# Shaping a nanobody against an SRPBCC family protein

The target is an SRPBCC family protein from Winogradskyella, possibly a single domain of it. The binder is a 123-residue nanobody. All structures and effects on binding come from computation, not experiment.

Target sequence: MKFSTEILIRKPLQDVIHKMNNIENKKHWQDGLYKIEHLSGNPGEFGAKIRLTYRFSGQQMEVIETITKQNFPDEFYADYASKGIRNIQENYFKSTKEGDTLWTCVNEYIPTNFLMHAMIVFMPRTYKKQARKYMANFKNFIENGTSVTHA

Starting nanobody: QVQLQESGGGLVQAGGSLRVSCAASGRTFSIAAMAWFRQAPGKEREFLAAMFRGGSTMYGDSVRGRFTISRDYAKNSVDLQLDGLRPEDTAVYYCAAVLLFGPYFFTEDAIYWGQGTQVTVSS

Co-folded model of the target and the binder:
Amino acid sequence: MKFSTEILIRKPLQDVIHKMNNIENKKHWQDGLYKIEHLSGNPGEFGAKIRLTYRFSGQQMEVIETITKQNFPDEFYADYASKGIRNIQENYFKSTKEGDTLWTCVNEYIPTNFLMHAMIVFMPRTYKKQARKYMANFKNFIENGTSVTHA
Amino acid sequence: QVQLQESGGGLVQAGGSLRVSCAASGRTFSIAAMAWFRQAPGKEREFLAAMFRGGSTMYGDSVRGRFTISRDYAKNSVDLQLDGLRPEDTAVYYCAAVLLFGPYFFTEDAIYWGQGTQVTVSS
């Protein structure tokens, strides 16, 4: 399943990229993020791998992020591997005439088992809604200084 | 803090029926789907049915036409009606909740399992 989501951030492109490229900022817009571990490669560059650990309601989830394209300020691609599903993500950034930033995120979800396949078929709107939620969290973080770690 | 309470298992003769129920409780998250699985001795856990947010349903191939998943609003539960039972349906029946958490929430790690209820079908 592949879909696109888009959000307008009322900050200059260079500010958006600076905040997004700093891995320690993830905790401010990705709720439940417990730990970030460097696995291999040069941080923030093509081929770099990190392990993201999320905790929620007595459950723990691990995701391996691999950077597959780094071409800031224009674009940033990553693969997210987790148990039963892979997410291919492409991020695009454009300056607007008003000096703001338009962030477009393209997600592809590739299930590797029956239950995850069923989730994609029957709940496509839930994936898109969750993607918009995290884009909005980032927008609030950069525009207003709002952090999900204080929720 | 998901709490899953399964009930309705027991002993039944071949050709009979049972209804198993799963009540989910907990306050701080959303459930994307409720599902039923079973595991017979010496076999892998088998998918039976799922009910998704919005009411859509899905069935495993081996039970299509015999089992029916539904919501019981009076009990606030997701039930599986087991009809036409055979001795090979003998298993522990598990309720599972598929949780929504994190930006990558569509992983198997987002599944919370109940303790199971025994269904035994005698000849």

Numbering runs sequentially along each chain, without an antibody scheme. The nanobody's CDR3 loop lies between the target's strands, around Tyr54 and Met61, and a helix bearing Tyr127 and Gln130. Its CDR2 and framework cover a hydrophobic helix running from target Phe114 to Phe122. Each mutant is built on, and compared with, the working design, the best so far.

## Y112F

With Y112F, the binder is predicted to hold the target about as firmly. This CDR3 ring rests against target Gln59 with or without its hydroxyl, which suggests the hydroxyl adds little. Tyr112 stays.

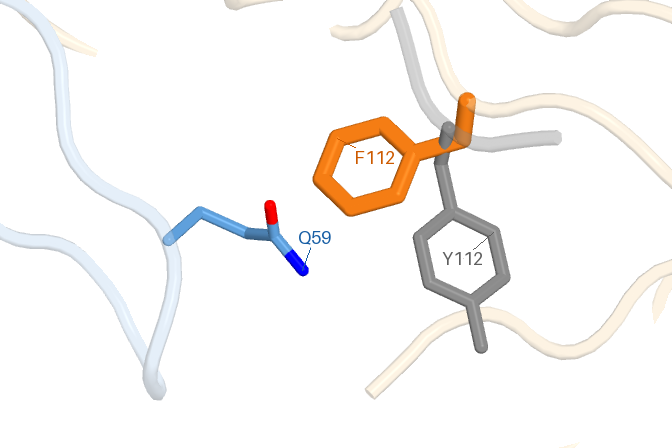
Y112F beside target Gln59, with the old side chain gray, the new one orange and target residues blue. In every panel, a dashed line is a polar contact in that particular model; the text goes by what most predictions agree on, which may be fewer bonds.

## T28Q, S56T and L100R

Under T28Q, S56T and L100R, the modelled interaction is essentially undisturbed. Gln28 in CDR1 finds no lasting partner, Thr56 in CDR2 meets target Phe122 as serine did, and Arg100 in CDR3, like leucine, only grazes the target. The binder's Gly102 loses a hydrogen bond, while small gains appear elsewhere. None of these changes is kept.

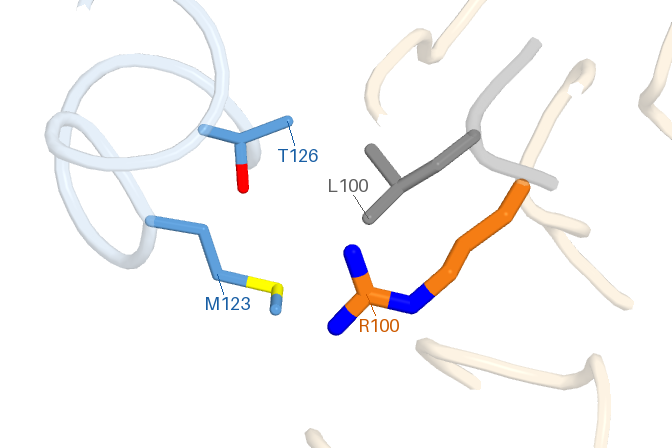
L100R near target Met123 and Thr126.

## P103S and F106P

Together, P103S and F106P greatly strengthen predicted binding. Both lie in CDR3. Pro103 lay against target Gln30, Tyr54 and Tyr134, whereas serine hydrogen-bonds to target Asp31. Pro106 keeps the phenylalanine's contacts with target Met119, Thr126 and Tyr127 and adds a backbone hydrogen bond to Tyr127.

Moving proline along the loop may favor a shape that fits these polar partners, though neither change can be credited alone. This becomes the working design.

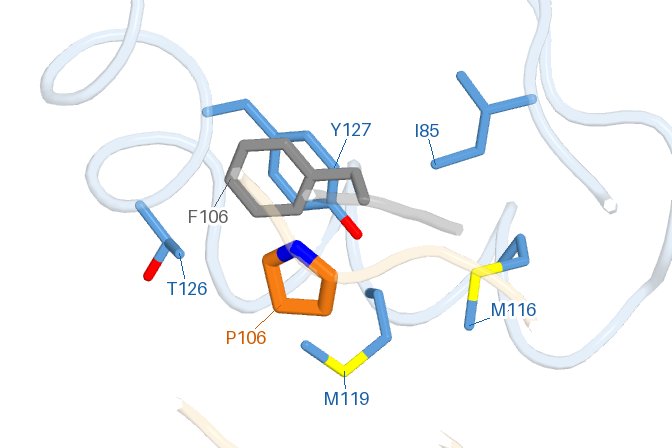
F106P among target Met119, Thr126 and Tyr127.

## Y104F and P106I

In the Y104F, P106I mutant, predicted recognition is poorer. The binder's Tyr104 nestled among target Tyr54, Phe56, Met61, Val63 and Tyr134, but phenylalanine retains only Tyr134. Ile106 still touches target Tyr127 but loses the hydrogen bond. CDR3 seems less well seated, and both changes are dropped.

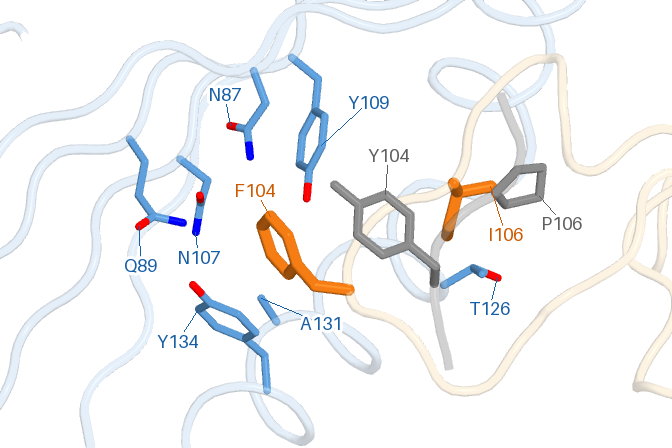
Y104F and P106I with target residues including Tyr109, Thr126 and Tyr134.

## Y59N

Y59N renders the binder far less potent in the prediction, with no reliable docking. Tyr59 in CDR2 only brushes target Phe114, so its contacts do not explain the loss. It may support the nanobody's own structure, and it is retained.

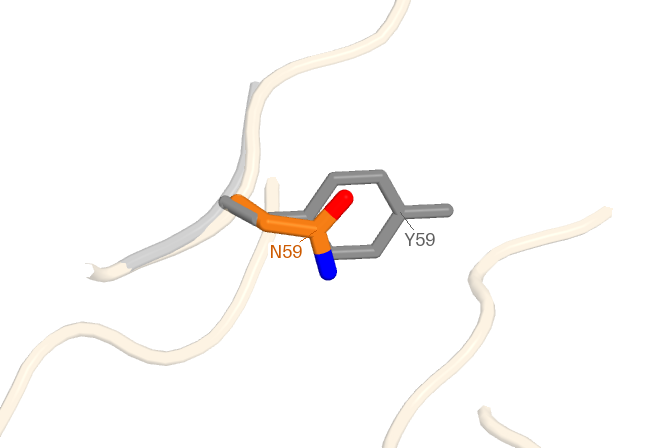
Y59N laid onto the earlier pose, with no target residue close enough to draw.

## D109Y

Computationally, the D109Y binder compares very unfavorably with the working design and cannot be placed with confidence. Asp109 in CDR3 lay against target Met61, hydrogen-bonded to the Glu62 backbone and formed a salt bridge with Lys83. A bulky, neutral ring cannot replace that charge pairing, a likely reason for the loss. Aspartate stays.

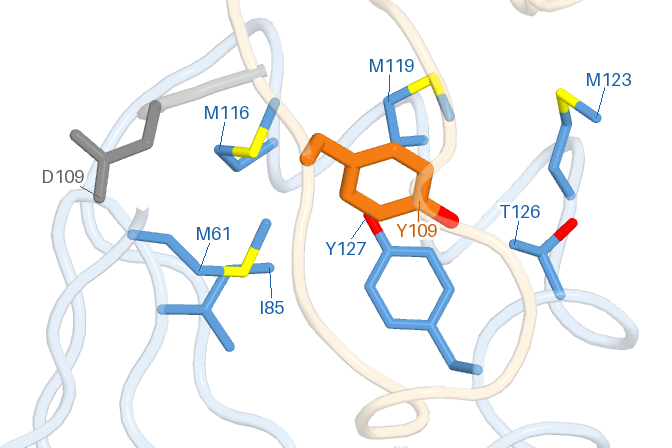
D109Y laid onto the earlier pose, with target residues including Met61 and Ile85.

## F101D, F105D and D109S

With F101D, F105D and D109S, the binder is expected to hold the target far less firmly, and no dependable pose emerges. In CDR3, Phe101 covered target Phe56 and Met61, while Phe105 sat among target Ile85, Tyr109 and Tyr127. Carboxylates are costly to bury in such nonpolar surroundings, and Ser109 also forfeits the salt bridge. Any of these could contribute, and all are discarded.

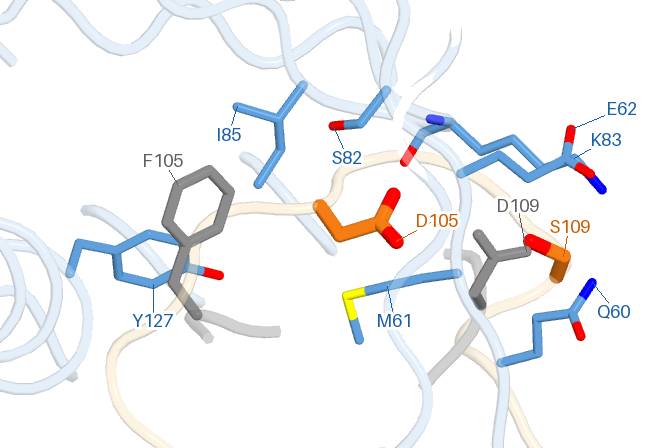
F105D and D109S laid onto the earlier pose, with target residues including Lys83, Ile85 and Tyr127.

## F101R

Due to F101R, the predicted interaction is undermined. Arginine makes no sustained contact where phenylalanine met target Phe56, Gln59 and Met61, and the binder shifts. This single change suggests that the patch prefers a hydrophobic ring to a flexible, charged chain. Phe101 stays.

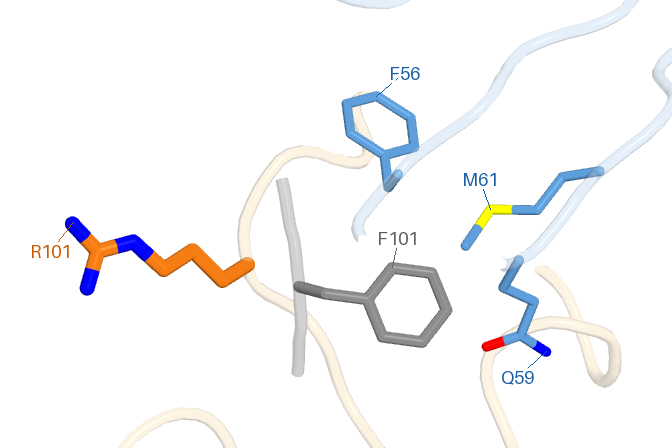
F101R with target Phe56, Gln59 and Met61.

## A33I, F101V and T107S

A33I, F101V and T107S sharply weaken modelled binding. Ile33 in CDR1 reaches target Met123, but Val101 scarcely reaches target Phe56, and Ser107 loosens the threonine's contact with target Ser82. The pose moves. Shrinking these CDR3 side chains may cost more than Ile33 offers, and the set is rejected.

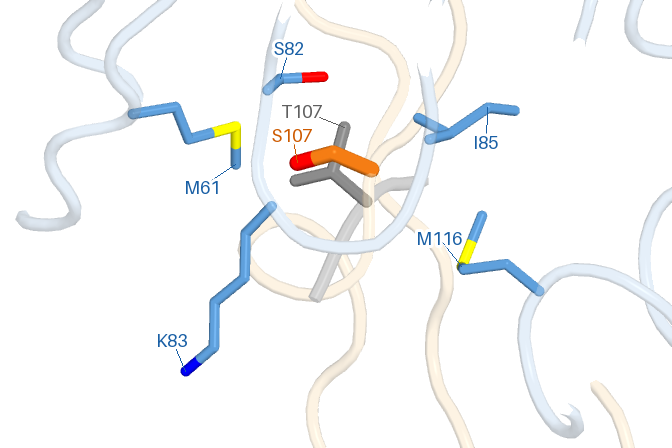
T107S with target Ser82, Lys83 and Ile85.

## T107I

In the T107I mutant, computed recognition is far poorer, and its placement is uncertain. Thr107 sat against target Ser82. Isoleucine keeps the branching but replaces the hydroxyl with a larger, nonpolar group, so it may crowd the site or remove a useful polar atom. Threonine stays.

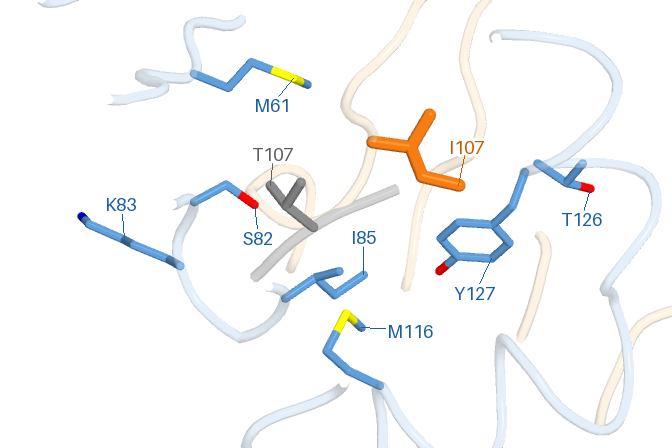
T107I laid onto the earlier pose, with target residues including Met61, Ser82 and Ile85.

## F52P

F52P renders the binder more potent in the model. Phe52 in CDR2 spanned target Ala118, Met119, Phe122 and Met123, while proline touches only Phe122. The binder resettles: its framework Phe47 moves from target Phe114 to Phe122, and its Ala33 and Val98 meet target Met123.

Removing a large ring may let the helix settle against a broader face of the nanobody, so a residue that touches less can still improve the whole. F52P joins the working design.

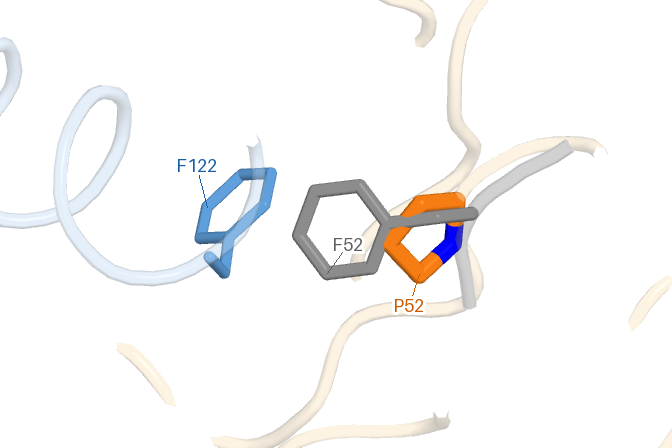
F52P beside target Phe122, with the old binder laid onto the new pose.

## P52Y, F101N and G102R

Computationally, the binder carrying P52Y, F101N and G102R fares far worse than the working design, with no convincing pose. Tyr52 restores bulk beside target Phe122, and Asn101 removes the ring from target Phe56. Arg102 adds a long side chain where glycine's backbone hydrogen-bonded to target Gln130 and Lys133. Each is a plausible cause, and none is kept.

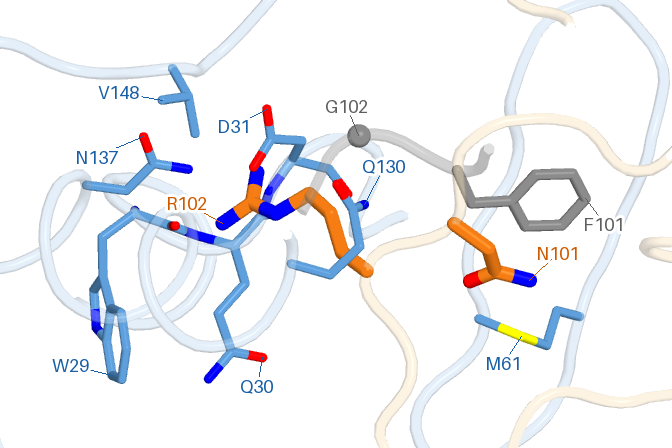
F101N and G102R laid onto the earlier pose, with target residues including Asp31, Met61 and Gln130.

## A32F and S103I

With A32F and S103I, the binder is predicted to hold the target less firmly. Ala32 in CDR1 skimmed target Met123, and phenylalanine finds no stable contact. Ile103 cannot make serine's hydrogen bond to target Asp31 and lies against target Met61 in a shifted pose. The binder's Gly102 also loses its bond to target Gln130. Lost polar anchoring may explain the result, and both changes are dropped.

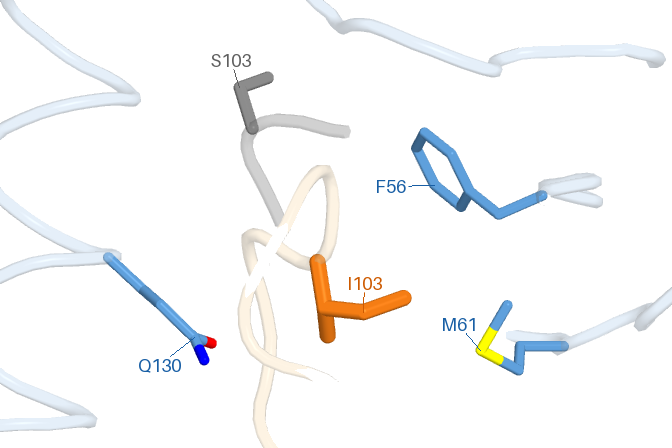
S103I with target Phe56, Met61 and Gln130, the old binder laid onto the new pose.

## Y104M and D109F

Due to Y104M and D109F, the computed interaction is severely undermined, leaving no trustworthy pose. Methionine replaces the ring that lay against target Tyr54, Met61 and Val63, and phenylalanine removes the charge beside target Lys83. This echoes earlier losses at both positions without separating their effects. The working design stands.

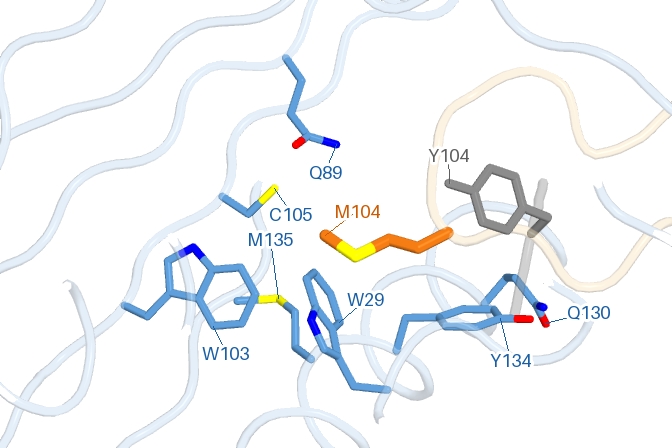
Y104M with target residues including Trp29, Gln130 and Tyr134.

## M58Y, D109E and I111L

M58Y, D109E and I111L strengthen predicted binding. Tyr58 in CDR2 keeps target Phe122 and trades Val121 for Pro124. Glu109 remains against target Met61 and Lys83 and adds a backbone hydrogen bond to Gln59. Leu111 in CDR3 preserves contact with target Leu115 and Met119.

The binder's Ala35 and Val98 now meet target Phe122 too. Enclosing that ring while retaining the acid may explain the shared gain. All three changes are carried forward.

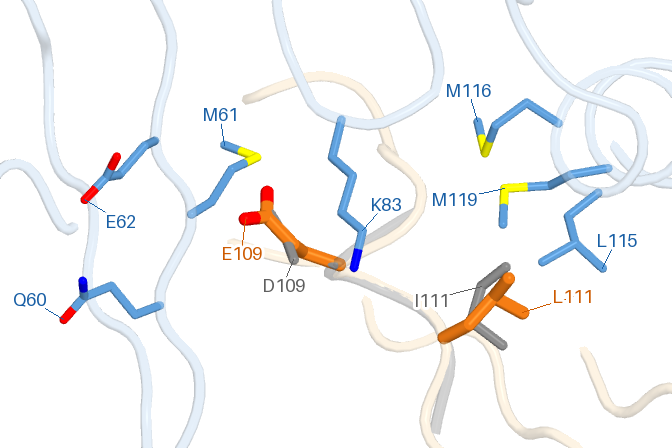
D109E and I111L with target residues including Met61, Lys83, Leu115 and Met119.

## F105L and P106L

In the F105L, P106L mutant, modelled recognition is much poorer. Leu105 stays near target Ile85 and Tyr109 but leaves Tyr127. Leu106 keeps the backbone hydrogen bond to target Tyr127, so that bond alone is evidently insufficient. Elsewhere, the binder's Ser103 releases target Asp31, and packing around target Phe122 thins. The aromatic ring and rigid proline may help position the loop, and both are retained.

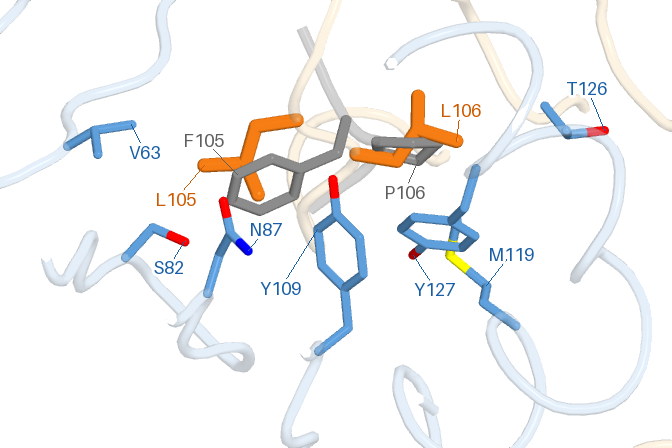
F105L and P106L with target residues including Asn87, Tyr109 and Tyr127.

## L100T

L100T renders the binder far less potent by prediction. Leu100 now rests against target Gln130, which the shorter threonine hardly reaches. The binder's Tyr104 also loses its backbone hydrogen bond to that glutamine. Arginine was tolerated here in an earlier combination and pose, so length may matter more than hydrophobicity. Leucine stays.

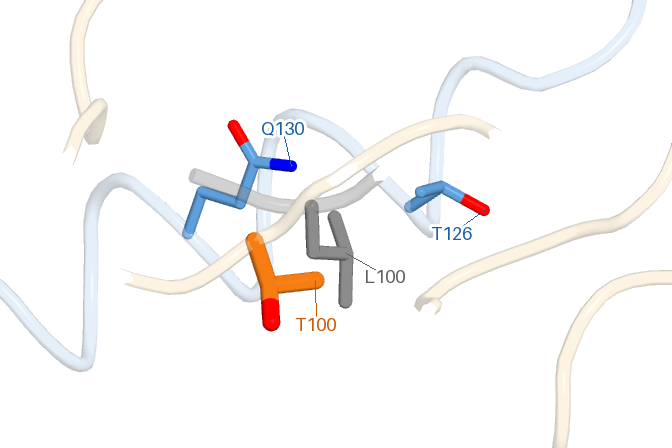
L100T with target Thr126 and Gln130.

## The resulting design

The best design carries F52P, M58Y, P103S, F106P, D109E and I111L. It is predicted to bind far better than the start, with a confidently modelled interface.

Final nanobody: QVQLQESGGGLVQAGGSLRVSCAASGRTFSIAAMAWFRQAPGKEREFLAAMPRGGSTYYGDSVRGRFTISRDYAKNSVDLQLDGLRPEDTAVYYCAAVLLFGSYFPTEEALYWGQGTQVTVSS

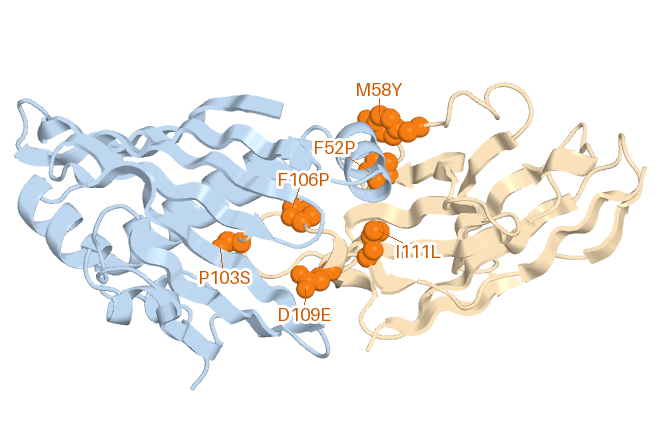
The final complex, with the target pale blue, the binder pale orange and side chains that differ from the start as orange spheres.

## What this target wants

The predictions favor an interface carried by CDR3, with aromatic binder residues on nonpolar patches: Phe101 against target Phe56 and Met61, Tyr104 against target Tyr54 and Val63, and Phe105 against target Ile85 and Tyr127. Around them, they favor a long side chain at binder position 100, glycine at 102, serine at 103 for target Asp31, proline at 106, threonine at 107 and an acid at 109 beside target Lys83.

On the target's hydrophobic helix, the models favor a compact residue at binder position 52, with the binder's Phe47, Tyr58 and Val98 surrounding target Phe122. They argue against charging or shrinking the CDR3 aromatics, putting rings at 109, enlarging Thr107, shortening Leu100 or replacing Tyr59 with asparagine. Preferences drawn only from combined changes remain the least certain.